Design review of a minibinder against an archaeal dihydroneopterin aldolase/epimerase domain protein

Target sequence: MTELVDALVSVLTKSSEDVTVIFLEDAVREIEVGIHDFEQDATQPVRFDIHAIQSGSQRPAGEDINQVLDYEFLQTALDSVIARGRFGLLESLASELLDELLTPTLVVAASVKITKLEIPHFEGELGCSVTRLK

Starting binder sequence: NDTLVVPLSELEEVVREILALMEEHRERNRGRVRVYRLIFQRDGDRVTITLPQPANLPPITLSRN

The two are predicted to dock like this:
Amino acid sequence: MTELVDALVSVLTKSSEDVTVIFLEDAVREIEVGIHDFEQDATQPVRFDIHAIQSGSQRPAGEDINQVLDYEFLQTALDSVIARGRFGLLESLASELLDELLTPTLVVAASVKITKLEIPHFEGELGCSVTRLK
Amino acid sequence: NDTLVVPLSELEEVVREILALMEEHRERNRGRVRVYRLIFQRDGDRVTITLPQPANLPPITLSRN
């Protein structure tokens, strides 16, 4: 979160362009991930929290369509990446998701947090959080 | 929509406060997919921050004392 705040302040300090931060949080998907034998050939629930910073976006006053398109972008990027197949490490999944999120020229930074929700013999949460600036 | 206007020099502090409010809102609404949008419009040394109200979720109120 601190890196995202620093990136946002940096972008706003360097430019007079409008900046939008979009958040897709608590998005749970059933995916194949992990390197352990019991994780093979099975899906598990994984929570995604995604933040993207867009710069240069121009909005007409009162237009809701831009809000819908921004959210569809995040959901489409997530579903596109997980559809590529199985991942071993969460860090690999995070890296591919960040690559996808940063593809549009207007996206200048992104942050992903990936959390396994059902870990056998473990009561806590296990995951990774990665932030990338362009 | 809640809107706040701040000097650029106070931006980092205000953004941290807004993110804390959004985190509290997220925790109260856990289990529902959440989509938020923050819009920053710079005019000289002032920044206008807009938080469009989330659809189908309780509102978030921006305030500054």

The target is a dihydroneopterin aldolase/epimerase domain-containing protein from a Euryarchaeota archaeon. The site combines its N-terminal helix, the strand running from Val19 to Glu25, and nearby residues such as Asp26, Arg47 and Tyr71. The 65-residue binder lays its first helix against the target's Val5, Leu8, Val9, Leu12 and Phe23. Its second strand pairs with the target strand, with binder residues 34, 36, 38 and 40 making backbone hydrogen bonds to the target's Glu25, Phe23, Val21 and Val19, respectively.

Every structure and binding outcome here is a prediction, with no measured affinity behind it. Each mutant is made from and compared with the template, meaning the best design at that point, which is initially the starting binder.

1. N56S changes a binder loop residue, Asn56, that has no lasting contact with the target. The modelled interface after N56S is plausibly as stable as before. Ser56 also stays clear of the target, so exchanging one small polar side chain for another probably matters little here. The template keeps Asn56.

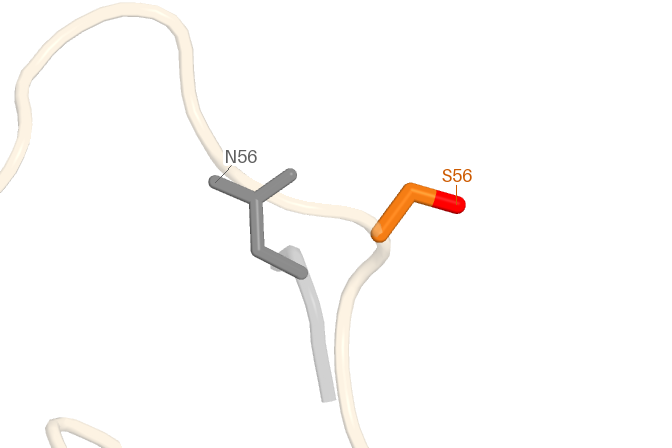
N56S, with no target residue near enough to draw; close-ups show the old side chain in gray, the new one in orange and target residues in blue. Here and below, any dashes link polar atoms that lie close in one sampled model; the text counts only contacts that most of the models share.

2. F40Y adds a hydroxyl to Phe40, a residue of the binder's second strand that rests against the target's Leu8, Leu12 and Val19. F40Y is predicted to render the binder neither more nor less potent. Tyr40 keeps these contacts and the backbone bond to Val19, and also reaches the target's Val21. The aromatic ring probably does the same job in either form, and the mutation is not adopted.

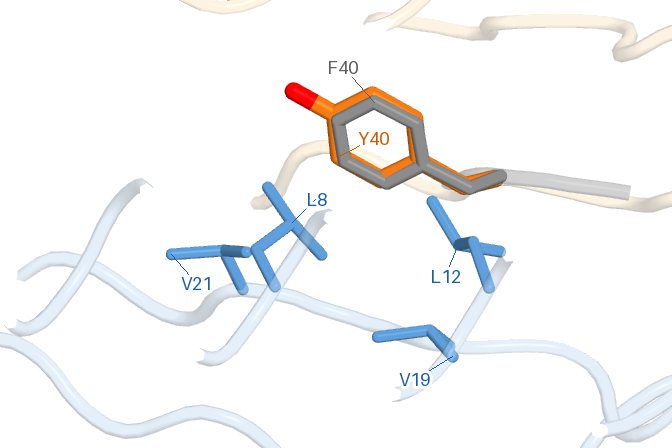
F40Y with target residues Leu8, Leu12, Val19 and Val21.

3. F40L replaces the same binder ring, lying against the target's Leu8, Leu12 and Val19, with a smaller aliphatic side chain. The mutation is expected to weaken the complex. Leu40 holds the backbone bond to Val19, but its side chain retains only the contact with Leu12. Leucine seems too small to span this hydrophobic patch as phenylalanine and tyrosine do, and Phe40 stays.

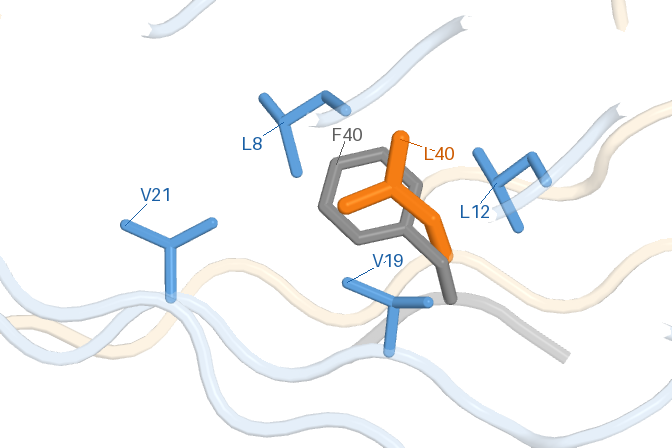
F40L with target residues Leu8, Leu12, Val19 and Val21.

4. V33R puts a long, positive side chain in the loop just before the binder's second strand, where Val33 only grazes the target from Leu24 to Ala27. With V33R included, the binder is predicted to track the template closely. Arg33 finds no firm partner, and the neighbouring binder residues Gly31 and Arg34 lose backbone hydrogen bonds to the target's Asp26 and Glu25. Although those acidic residues are close, the added charge forms no salt bridge, and the mutation is set aside.

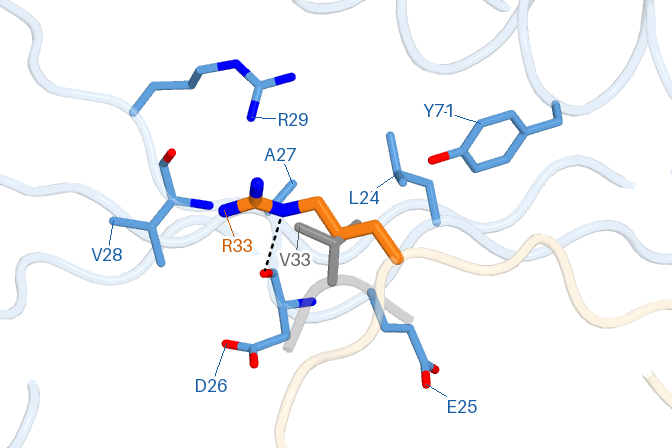
V33R with the target stretch from Leu24 to Arg29, and Tyr71.

5. L38Q makes a residue of the binder's second strand polar; Leu38 touches the target's Phe23 and bonds through its backbone to Val21. Once L38Q is made, the binder is expected to grip about as tightly as the template. Gln38 preserves both interactions, while the binder's Leu19 shifts from Phe23 toward the target's Leu4 and Val5. The methylene groups of glutamine may supply enough nonpolar surface, and the backbone bond needs no particular side chain. Leu38 is retained.

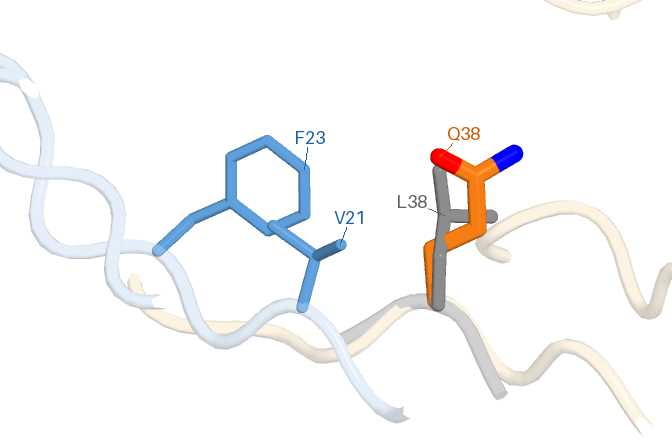
L38Q with target residues Val21 and Phe23.

6. R16K exchanges one basic residue for another in the binder's first helix, where Arg16 leans on the target's Val5. The computed interface after R16K is plausibly just as stable. Lys16 meets Val5 too, which suggests that the contact relies on the aliphatic stem common to both side chains. The template is unchanged.

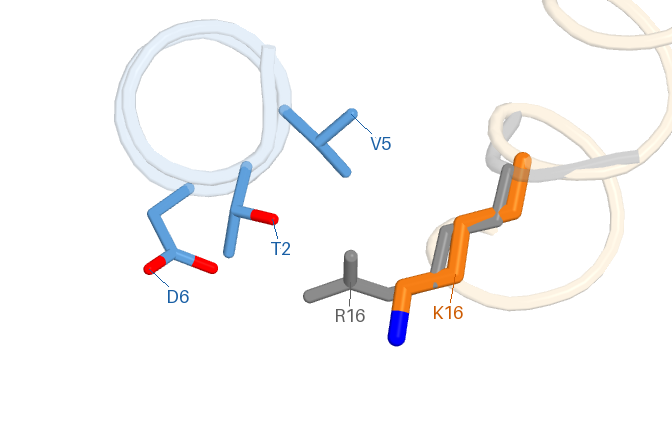
R16K with target residues Thr2, Val5 and Asp6.

7. E12R reverses the charge of Glu12, which sits in the binder's first helix close to the target's similarly negative Asp6. The mutation leaves the binder's predicted potency about where it was. Arg12 does form a salt bridge with Asp6, while the binder's Arg16 loses touch with the target's Val5. An ion pair at an interface edge often yields little because water competes for both charges, which may be the case here. E12R is not carried forward.

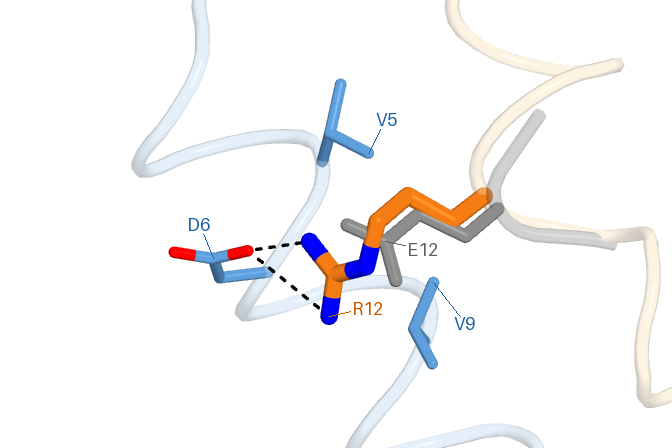
E12R with target residues Val5, Asp6 and Val9.

8. E12W replaces that binder glutamate near the target's Asp6 with a large aromatic residue. It is expected to leave the strength of the complex essentially unchanged. Trp12 covers the target's Val5 and Val9, but the binder's Arg16 again gives up Val5. One contact may simply be replacing another, and the template keeps Glu12.

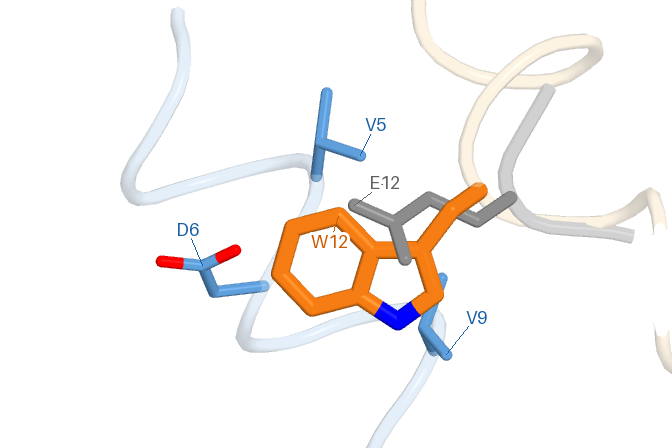
E12W with target residues Val5, Asp6 and Val9.

9. E12I removes the same binder charge beside the target's Asp6, this time with a compact hydrophobic residue. With E12I in place, the binder should stay level with the template in predicted binding. Ile12 contacts the target's Val9, and elsewhere the binder's Arg30 loses its salt bridge to the target's Asp26. Acidic, basic, aromatic and aliphatic residues all fare alike at position 12, so the repulsion from Asp6 is probably minor. Glu12 remains.

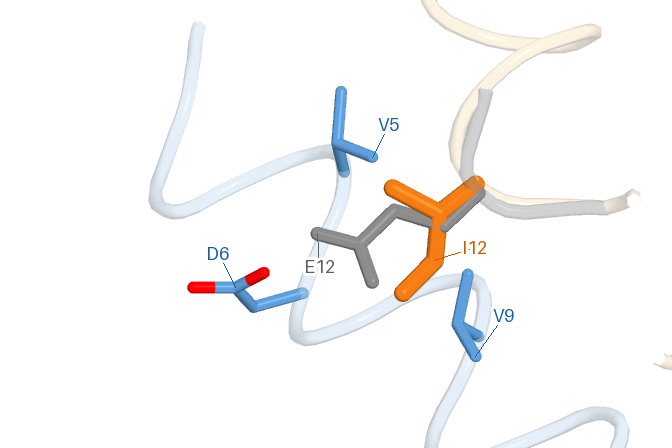
E12I with target residues Val5, Asp6 and Val9.

10. V33P constrains the binder loop at Val33, which lightly brushes the target from Leu24 to Ala27. Once V33P is made, the modelled grip is about as tight as the template's. Pro33 only skims Glu25 and Asp26; the target's Asp26 gains a salt bridge from the binder's Arg26 and loses its hydrogen bond with the binder's Gly31. Like arginine, proline appears to fit without engaging the target, and it is not kept.

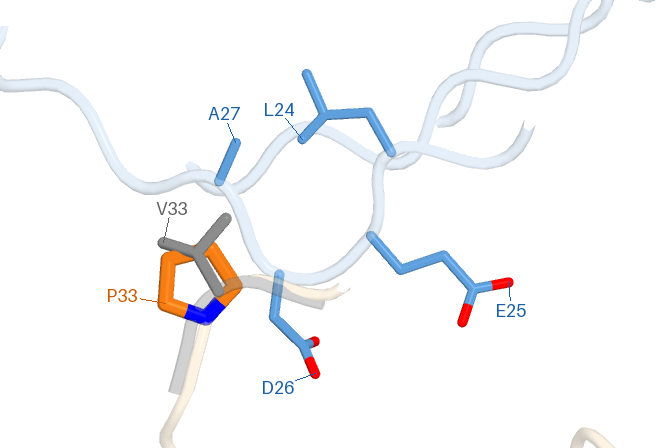
V33P with target residues Leu24, Glu25, Asp26 and Ala27.

11. R32N removes a positive charge from the same binder loop, where Arg32 makes only glancing contact with the target's Glu25 and Asp26. The predicted interface after R32N is plausibly no more or less stable. Asn32 is equally peripheral, and the binder's Gly31 and Arg37 lose contacts with the target's Asp26 and Ile22 at no evident cost. The charge at position 32 seems to contribute little, and the template stays as it is.

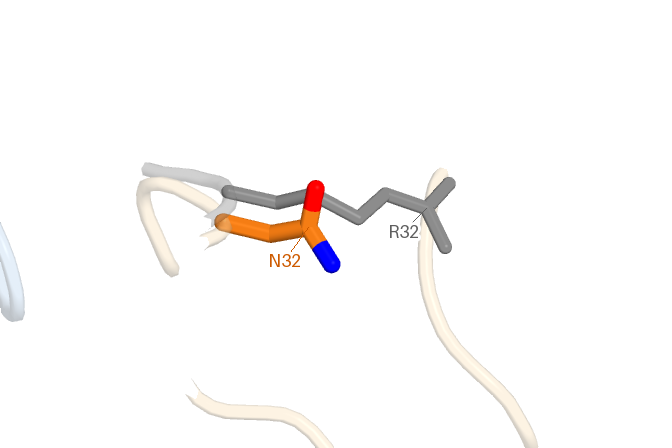
R32N, with no target residue near enough to draw.

12. Y36I swaps an aromatic residue for a β-branched one in the binder's second strand, where Tyr36 lies against the target's Phe23 and pairs with its backbone. Y36I is predicted to render the binder far more potent. Ile36 makes the same interactions, and the only other change is that the binder's Arg37 lets go of the target's Ile22, so the contacts do not explain the gain. Isoleucine favors strand geometry and may sit more easily than tyrosine beside Phe23, but that is an inference. This mutant becomes the template.

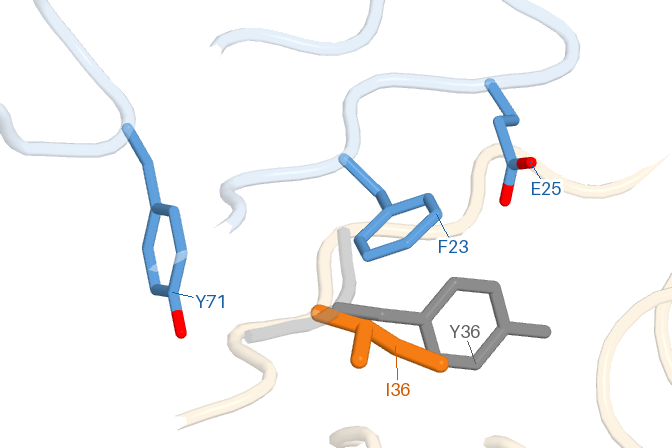
Y36I with target residues Phe23, Glu25 and Tyr71.

13. V33E introduces a negative charge at the binder's Val33, still only in loose contact with the target from Leu24 to Ala27. The mutation is expected to strengthen the complex. Glu33 settles against the target's Leu24, Asp26 and Ala27, forms a salt bridge with its Arg29 and hydrogen bonds to its Gln75. A carboxylate able to reach these partners probably anchors the loop in a way that valine, arginine and proline do not, although the last two were tried with Tyr36 present. The template now carries both Y36I and V33E.

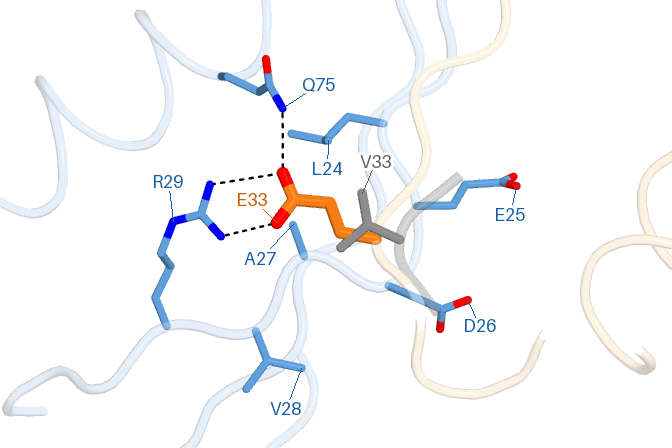
V33E with the target stretch from Leu24 to Arg29, and Gln75.

14. R34W places a bulky, neutral ring on the binder's second strand. In the current template, Arg34 lies along the target's Glu25, making both a backbone hydrogen bond and a salt bridge to it. With R34W included, the binder is predicted to underperform the template by a wide margin. Trp34 keeps the backbone bond and the side-chain contact but cannot pair with the charge, and the binder's Arg26 moves from the target's Asp26 to Glu25. The lost ion pair and this rearrangement are likely causes, so Arg34 stays.

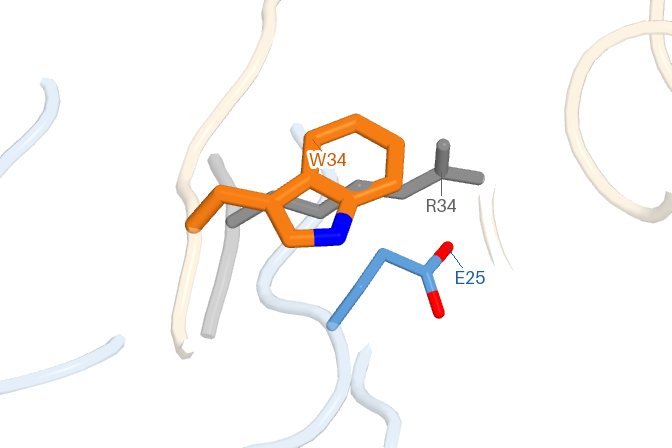
R34W with target residue Glu25.

15. L8R introduces a positive charge at the binder's Leu8, a first-helix residue with no persistent target contact. Once L8R is made, the binder is expected to grip more loosely than the template. Arg8 just reaches the target's Thr13, while the binder's Leu11 and Val15 lose their contacts with the target's Val9 and Val5, and several other contacts shift. Leu8 may help position the helix, so that replacing it disturbs hydrophobic packing farther along. The mutation is dropped.

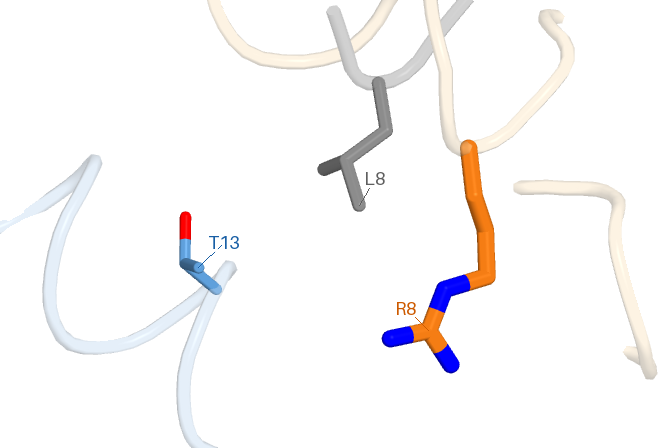
L8R with target residue Thr13.

16. R26E reverses a charge in the binder's first helix, where Arg26 now forms salt bridges with the target's Asp26 and Asp49 while lying near its Arg47. The modelled interface after R26E is plausibly less stable. Glu26 sits against the target's acidic Glu25 and Asp49, and the binder's Arg30 takes over the bridge to Asp49. That substitute apparently cannot offset the exchange of attraction for repulsion, and the template keeps Arg26.

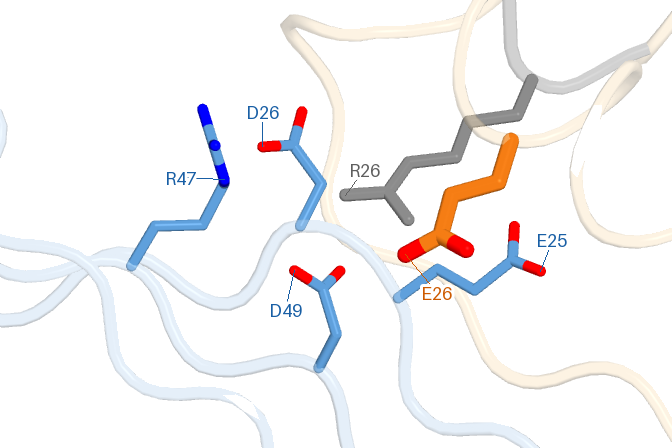
R26E with target residues Glu25, Asp26, Arg47 and Asp49.

17. I39V trims a methyl group from Ile39, a residue of the binder's second strand that makes only slight contact with the target's Val19 and Thr20. I39V is predicted to render the binder less potent. Val39 is just as marginal; elsewhere the binder's Arg16 gains a salt bridge to the target's Asp6, and its Arg26 loses some contact with Asp26. These changes offer no clear explanation, though Ile39 may support the binder's own packing. It is retained.

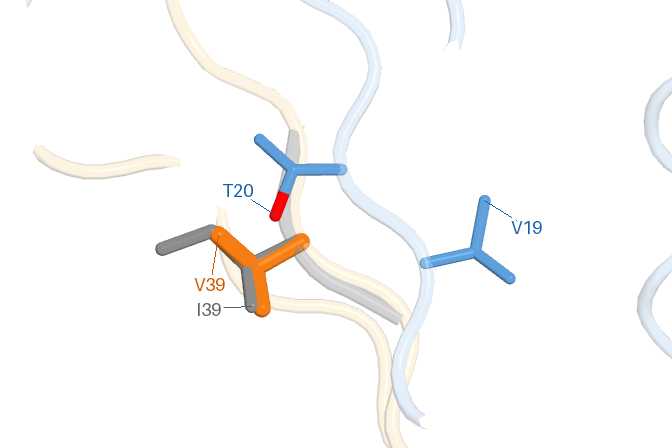
I39V with target residues Val19 and Thr20.

18. F40L is now made in the template carrying Ile36 and Glu33, where the binder's Phe40 touches the target's Leu8, Leu12, Val19 and Val21. The mutation is expected to weaken this complex. Leu40 keeps Leu8, Leu12 and the backbone bond, but its side chain loses both valines; farther away, the binder's Arg30 replaces Arg26 as the partner of the target's Asp26. The same outcome in both templates supports the inference that this patch needs the breadth of an aromatic ring. Phe40 stays.

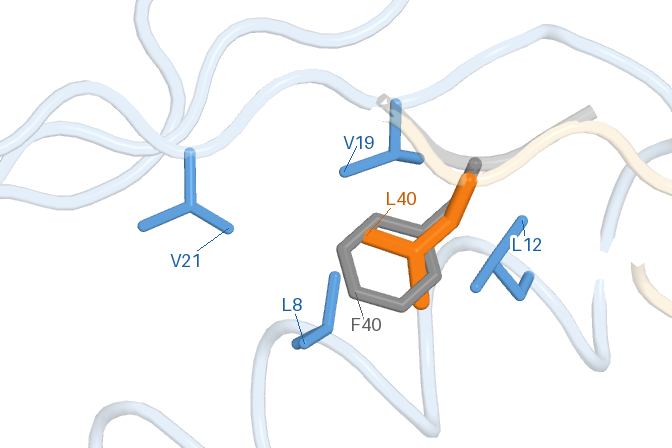
F40L in the later template, with target residues Leu8, Leu12, Val19 and Val21.

The best design overall is the starting binder with Y36I and V33E. Its predicted binding is far better than at the start, and its interface is modelled with confidence.

Final binder sequence: NDTLVVPLSELEEVVREILALMEEHRERNRGRERVIRLIFQRDGDRVTITLPQPANLPPITLSRN

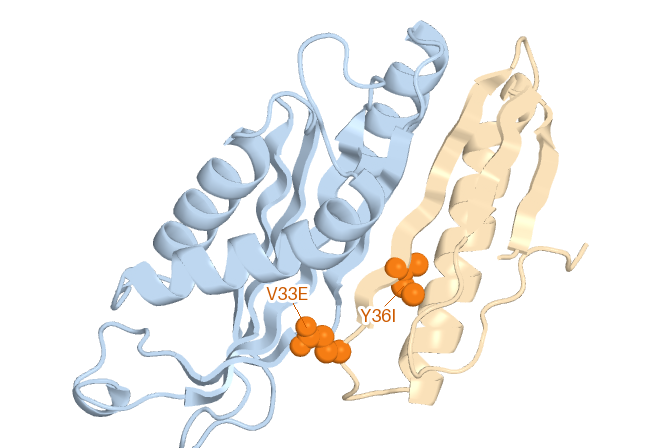
The final complex, with the target in pale blue, the binder in pale orange and the side chains changed by Y36I and V33E as orange spheres.

For this target, the predictions favor a binder strand paired with the target's backbone from Val19 to Glu25, alongside a helix whose Leu11, Val15, Leu19 and Met22 cover the target's N-terminal helix and Phe23. On the binder strand they strongly prefer isoleucine to tyrosine at position 36, beside Phe23. Position 40 does best with an aromatic ring, either phenylalanine or tyrosine, against the target's Leu8, Leu12, Val19 and Val21.

At the polar end of the site, the predictions favor charges matched to specific partners: binder Glu33 for the target's Arg29 and Gln75, binder Arg34 for its Glu25, and binder Arg26 for its Asp26 and Asp49. Binder positions 12, 16, 32, 38 and 56 tolerate the mutations tried, with no predicted gain. The changes to avoid are, above all, tryptophan at 34, and also glutamate at 26, leucine at 40, arginine at 8 and valine at 39. The last two suggest that a binder residue can matter even when it makes little or no contact with the target.